Q: What is the target, and where does the binder sit?

A: It is a HEAT repeat-containing protein from Oceanospirillales. The site spans helices, strands and loops, mixing aromatic and charged side chains. Nothing here comes from an assay: structures and effects on binding are all model predictions.

Q: Here is the target: MSPVTKGICIVMMAWLVAGCANTEPRPVSAKDEPPTEQAAAVAYYVAKLPDRDYVETYGDADNPRPWYTAAEALGEIGKPAIPALVERLDSDDGYELMLALYAMMLASQDPTLQTETGGDFLRLGTVLSEDTNPANRRLALAWWLRYRHLWP

And the starting minibinder, 92 residues long: MSEEEKKLIKEISDEELKNQALRSVRNLAEQEGYTDEEEALLEKLMSMSLEEFKEFLIGTDPDELPKDAKDLFEFIRKKAVERIERLKKKLQ

Structure prediction before any mutation:
Amino acid sequence: MSPVTKGICIVMMAWLVAGCANTEPRPVSAKDEPPTEQAAAVAYYVAKLPDRDYVETYGDADNPRPWYTAAEALGEIGKPAIPALVERLDSDDGYELMLALYAMMLASQDPTLQTETGGDFLRLGTVLSEDTNPANRRLALAWWLRYRHLWP
Amino acid sequence: MSEEEKKLIKEISDEELKNQALRSVRNLAEQEGYTDEEEALLEKLMSMSLEEFKEFLIGTDPDELPKDAKDLFEFIRKKAVERIERLKKKLQ
Repeated sequence: MSPVTKGICIVMMAWLVAGCANTEPRPVSAKDEPPTEQAAAVAYYVAKLPDRDYVETYGDADNPRPWYTAAEALGEIGKPAIPALVERLDSDDGYELMLALYAMMLASQDPTLQTETGGDFLRLGTVLSEDTNPANRRLALAWWLRYRHLWP
Repeated sequence: MSEEEKKLIKEISDEELKNQALRSVRNLAEQEGYTDEEEALLEKLMSMSLEEFKEFLIGTDPDELPKDAKDLFEFIRKKAVERIERLKKKLQ
């Protein structure tokens, strides 16, 4: 009966009215694979940050652990990903902002970049919560201001 | 785990590939709060040399691990293989 009661499928019913015309994302084709070229890969994963369905889970069905695939991949890319992530810090989408902050924290731990910053990687508090976005964004922007000269 | 996946893991020569995988899991554990069994596995893996890590991924029967550690182990192994596959595609 309730259009918002798909259990943990809250995603669909959470946007019942705003997306009540049912704006479910188009299914990703079997051939939708990340590019191998670095700049294209950064762009691909940045575009996936707001995609609530681009998340893997593992562990017990009663207590699943998330793996935020786009943010983790951007963190793995490291230093080259950071300028694109900084651009996402202006996002009005709290979920996207949360993951951009997380990805930036991970990417700042790139050993090449840590050599350049003297080990001063971006340190955030609790980052996988939208409630901490304002404080974490402030920290991330201050960090960027300190180190932006390391990019051309 | 397939024989092809075992071969991929054996071919790892870059310790940074191990370090990236475990660093990501460490950061996530700090945010999500892992169980004692998950933390013990992670600490064990982080203490390993690259060769010990590779031998552990290949040689460990997941069913001999505690439940929570088993799930984390299988996920770490899956992600390690995926990273290797991405790296090989990048070098092509």

Each mutant is made from the incumbent, the best binder so far, and compared with it. What does Glu32Arg + Tyr34Val + Glu38Ile do?

A: It ranks far worse, with no reliable pose. In the incumbent, Glu32 rests on target Pro66, loop residue Tyr34 hydrogen-bonds to target Tyr58, and Glu38 forms a salt bridge with target Arg65. Removing two acids and adding a positive charge near that arginine probably hurts.

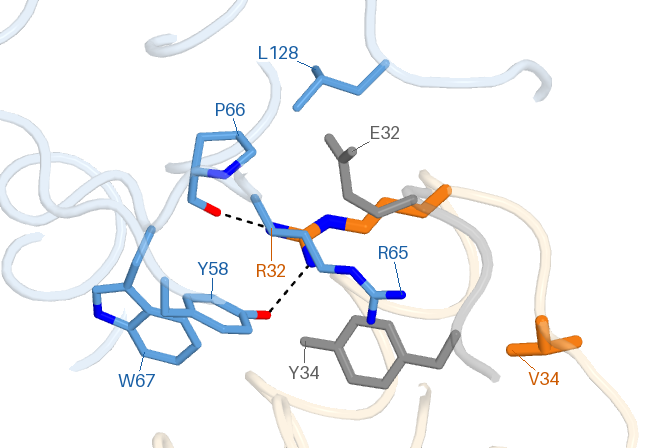
Glu32Arg and Tyr34Val near target Tyr58, Arg65 and Pro66, with old side chains gray, new ones orange and target residues blue. The close-ups each come from a single predicted structure, whose polar contacts are dashed; the description keeps to bonds found in a majority of the models.

Q: And Asn27Val + Gln31Phe + Glu38Gln + Phe75Leu?

A: This is computed to be unfavorable. On binder helix 2, Val27 and Phe31 reach target Met105, but give up hydrogen bonds to target Gln109 and the backbone of target Val127 and Leu128. The new hydrophobic packing may not repay those losses.

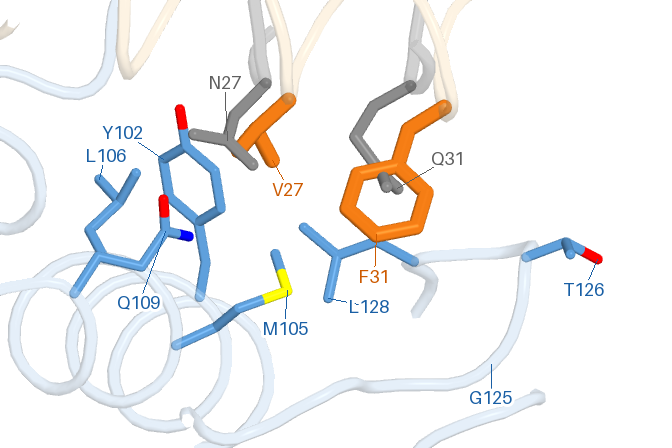
Gln31Phe and Asn27Val beside target Met105, Gln109 and Leu128.

Q: How does Glu16Asp + Tyr34Phe + Lys79Glu + Lys89Gln fare?

A: By the model, it is much less likely to bind, and its placement is uncertain. On binder helix 5, Lys79 and Lys89 ordinarily pair with target Glu56 and Glu33, respectively. Both positive charges go, and the new Glu79 would plausibly repel target Glu56.

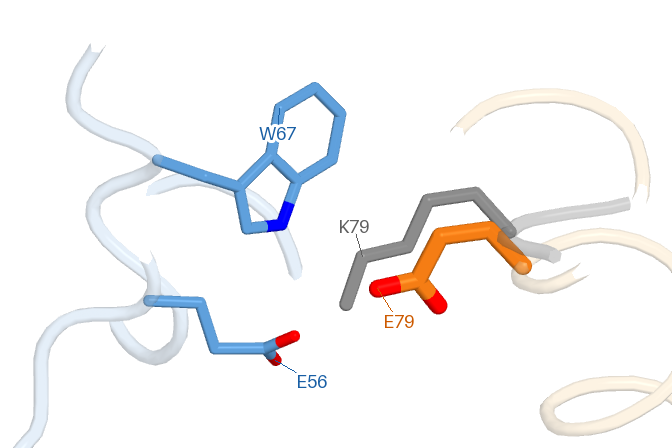
Lys79Glu laid onto the incumbent's pose, by target Glu56 and Trp67.

Q: What about Leu72Tyr + Phe75Asp + Lys90Arg?

A: It ranks far worse and cannot be placed confidently. The incumbent's Leu72 and Phe75 both lie against target Tyr58, and Phe75 also meets target Trp67. Burying a charged aspartate against those rings is probably costly.

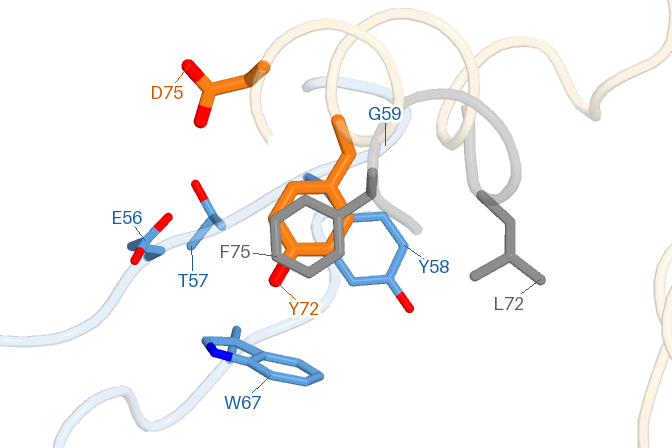
Leu72Tyr and Phe75Asp overlaid on the incumbent's pose, near target Tyr58 and Trp67.

Q: And Ser2Lys + Gly33Asp + Glu38Gln + Phe75His?

A: The ranking is essentially unchanged, so the incumbent stays. His75 still meets target Tyr58 and Trp67, suggesting that another ring can serve. Binder Glu32 takes over the salt bridge to target Arg65, perhaps covering for the loss of Glu38.

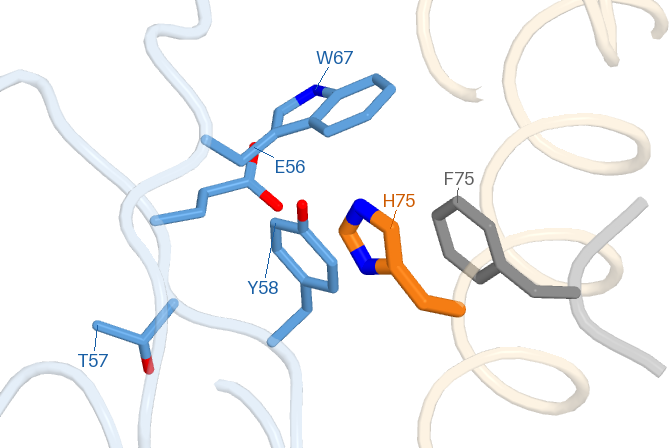
Phe75His with target Tyr58 and Trp67.

Q: What comes of Asn27Tyr + Leu28Ile + Phe75Asp + Lys79Met?

A: The set is computed to be strongly unfavorable, and no dependable pose emerges. Aspartate again replaces the binder's ring at 75, while the side chains that bond to target Gln109 and, from position 79, Glu56 disappear. Any of these could contribute.

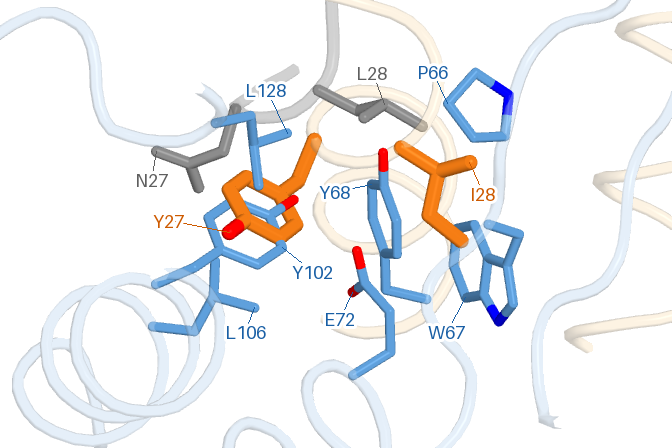
Asn27Tyr and Leu28Ile laid onto the incumbent's pose, near target Trp67, Tyr102 and Leu106.

Q: How about Ser24Asp + Lys79Met + Lys89Glu?

A: Binding is predicted to be much less likely, with the pose unresolved. Binder Ser24 hydrogen-bonds to target Glu72, so aspartate would set acid against acid. Losing two salt-bridging lysines probably compounds the mismatch.

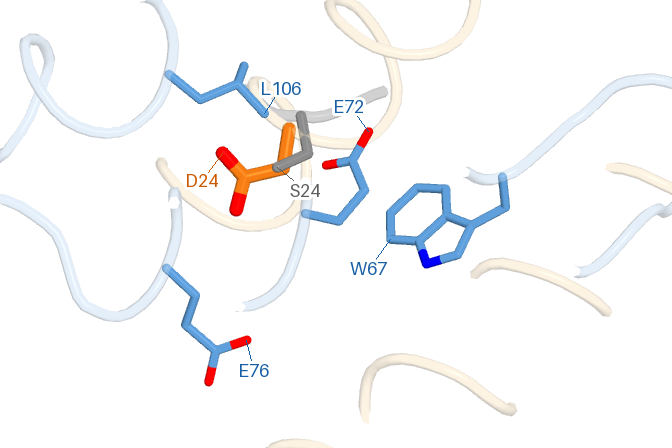
Ser24Asp overlaid on the incumbent's pose, by target Trp67 and Glu72.

Q: And Glu16Leu + Ser24Ala + Asp71Thr + Leu72Ala?

A: This mutant ranks far worse, and the binder shifts. Ala24 lacks the hydroxyl that bonds to target Glu72, and Ala72 no longer reaches target Tyr58. Trimming both may loosen the hold of two binder helices at once.

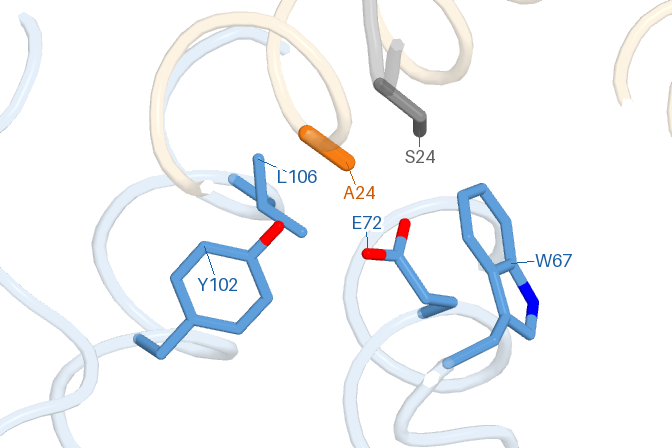
Ser24Ala near target Trp67 and Glu72.

Q: What does Leu28Ala + Glu32Asn + Asp36Glu do?

A: It ranks far better and becomes the incumbent. Ala28 keeps contact with target Trp67 and adds a backbone hydrogen bond to target Tyr102. Where Glu32 simply rests on target Pro66, Asn32 also bonds to that residue's backbone and to target Tyr58, and packs against target Arg65. Binder Tyr34 loses its contacts, and position 36 has no steady ones. Smaller side chains may let helix 2 settle closer, though no edit can be credited alone.

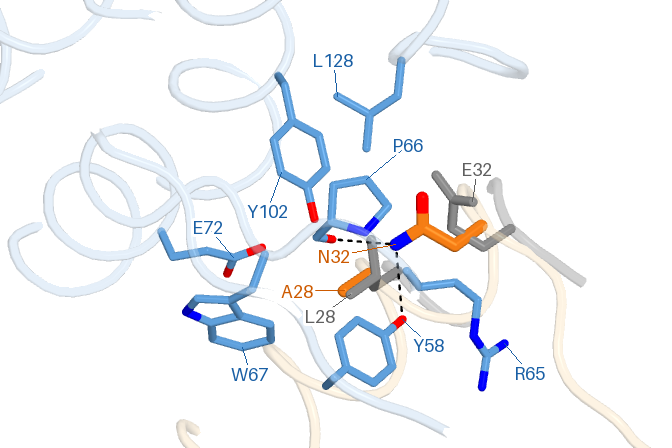
Glu32Asn and Leu28Ala among target Tyr58, Pro66, Trp67 and Tyr102.

Q: From there, what about Arg23Gln + Ala29Lys + Lys67Met + Lys90Arg?

A: The model finds it much less likely to bind and gives no trustworthy pose. Binder Lys67 can no longer pair with target Asp60 once it is methionine. Ala29 only grazes target Tyr58, but a long lysine there might crowd the interface.

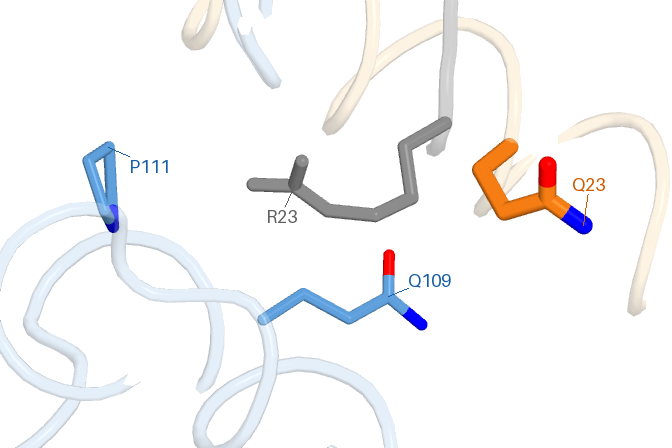
Arg23Gln beside target Gln109 and Pro111.

Q: And Ser24Thr + Asp71Val + Lys89Leu?

A: That is computed to be strongly unfavorable, and the pose moves. Val71 still touches target Gly59, but Leu89 forfeits the salt bridge to target Glu33. Thr24 loses the bond to target Glu72 despite keeping a hydroxyl, perhaps because its extra methyl fits poorly.

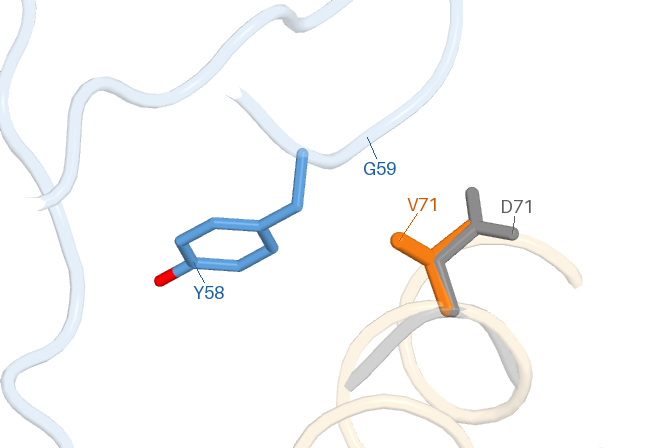
Asp71Val near target Tyr58 and Gly59, with the old binder laid onto the new pose.

Q: How does Leu17Phe + Asn32Leu + Met46Glu compare?

A: It ranks about level and is not kept. Binder positions 17 and 46 make no lasting target contact. Leu32 trades asparagine's hydrogen bonds for packing against target Pro66 and Leu128, so those bonds appear replaceable.

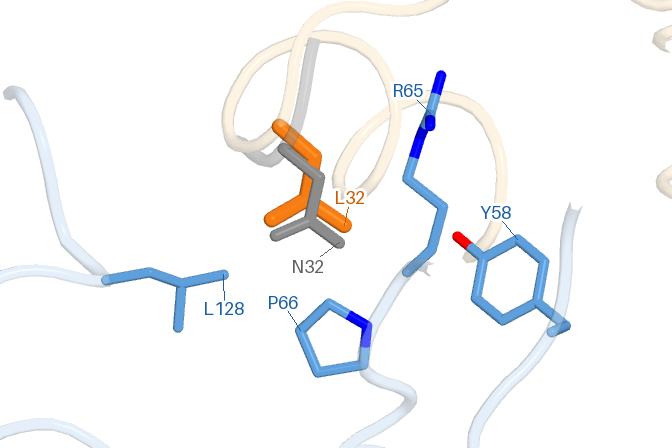
Asn32Leu with target Tyr58, Pro66 and Leu128.

Q: What about Glu16Asp + Leu72Lys + Lys78Arg?

A: It ranks far worse, without a credible pose. The edits at 16 and 78 preserve charge, whereas Lys72 puts a charge where leucine lies against target Tyr58. That is a plausible cause, though not an isolated one.

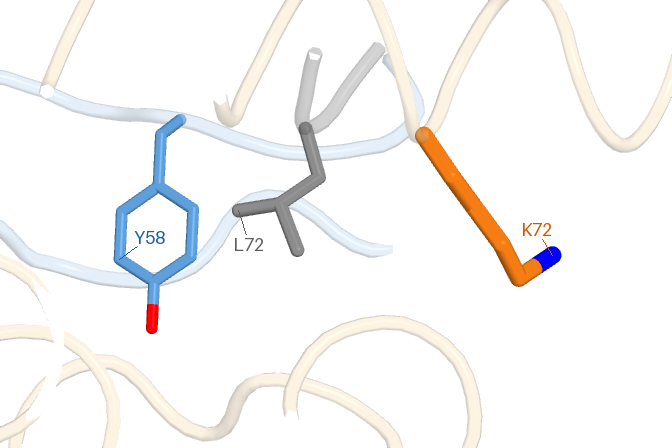
Leu72Lys laid onto the incumbent's pose, beside target Tyr58.

Q: And Gln20Ser + Glu55Asp + Leu72Phe + Leu91Ala?

A: This mutant is more likely to bind, by the model, and all four edits carry forward. Of the new residues, only Phe72 steadily touches the target, meeting its Tyr58 as leucine does. Ring against ring may pack better, but the contacts alone do not explain the gain, and binder Lys67 even loses its bridge to target Asp60.

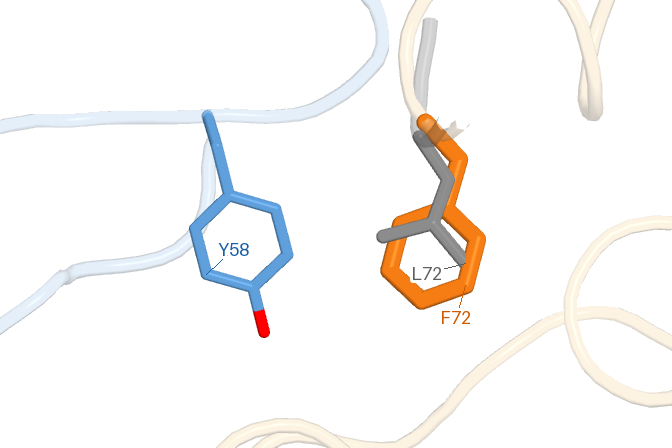
Leu72Phe beside target Tyr58.

Q: What does Val25Met + Gln31Ile + Lys79Ile + Arg83Asn do?

A: It ranks worse, so the incumbent holds. Ile31 packs against target Tyr68, Tyr102 and Leu128 but cannot make glutamine's hydrogen bonds to the target loop. Salt bridges also vanish, from binder Lys79 to target Glu56 and from binder Arg83 and Arg86 to target Glu76. These polar losses probably outweigh the new contacts.

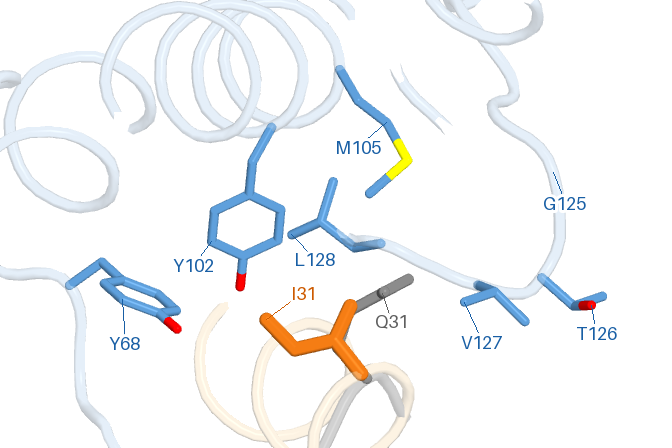
Gln31Ile among target Tyr68, Tyr102, Val127 and Leu128.

Q: Which design is best overall?

A: The one carrying Gln20Ser + Leu28Ala + Glu32Asn + Asp36Glu + Glu55Asp + Leu72Phe + Leu91Ala. It ranks far better than the start, and its predicted interface is confident.

Its sequence is: MSEEEKKLIKEISDEELKNSALRSVRNAAEQNGYTEEEEALLEKLMSMSLEEFKDFLIGTDPDELPKDAKDFFEFIRKKAVERIERLKKKAQ

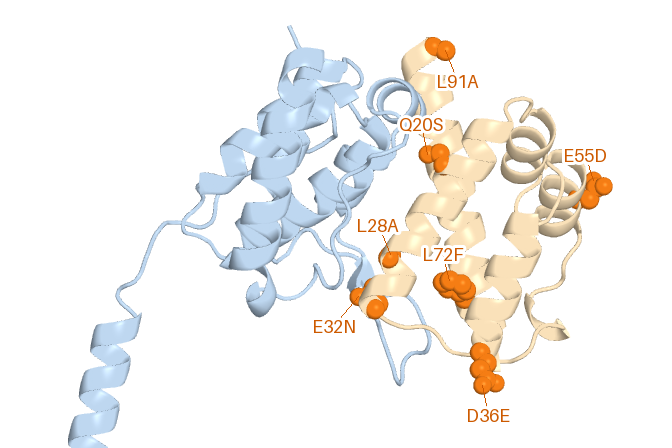
The whole final complex, target pale blue and binder pale orange, with side chains that differ from the start as orange spheres.

Q: What does this target want from a binder?

A: The predictions favor an interface carried by binder helices 2 and 5, though grouped edits make each preference an inference. Helix 2 does best with small residues, Ser24 at target Glu72 and Ala28 at target Trp67, and with amides, Asn27 for target Gln109 and Gln31 for the backbone of target Gly125, Val127 and Leu128. Position 32 accepts asparagine or leucine.

On helix 5, they favor uncharged rings, Phe72 and Phe75, over the patch formed by target Tyr58 and Trp67, with histidine tolerated at 75. Positive side chains complete the face: Lys78 and Lys79 toward target Glu56, Arg83 and Arg86 toward target Glu76. They argue against charges at binder positions 72 and 75, acids at 24 and 79, and swapping the amides at 27 and 31 for hydrophobic bulk.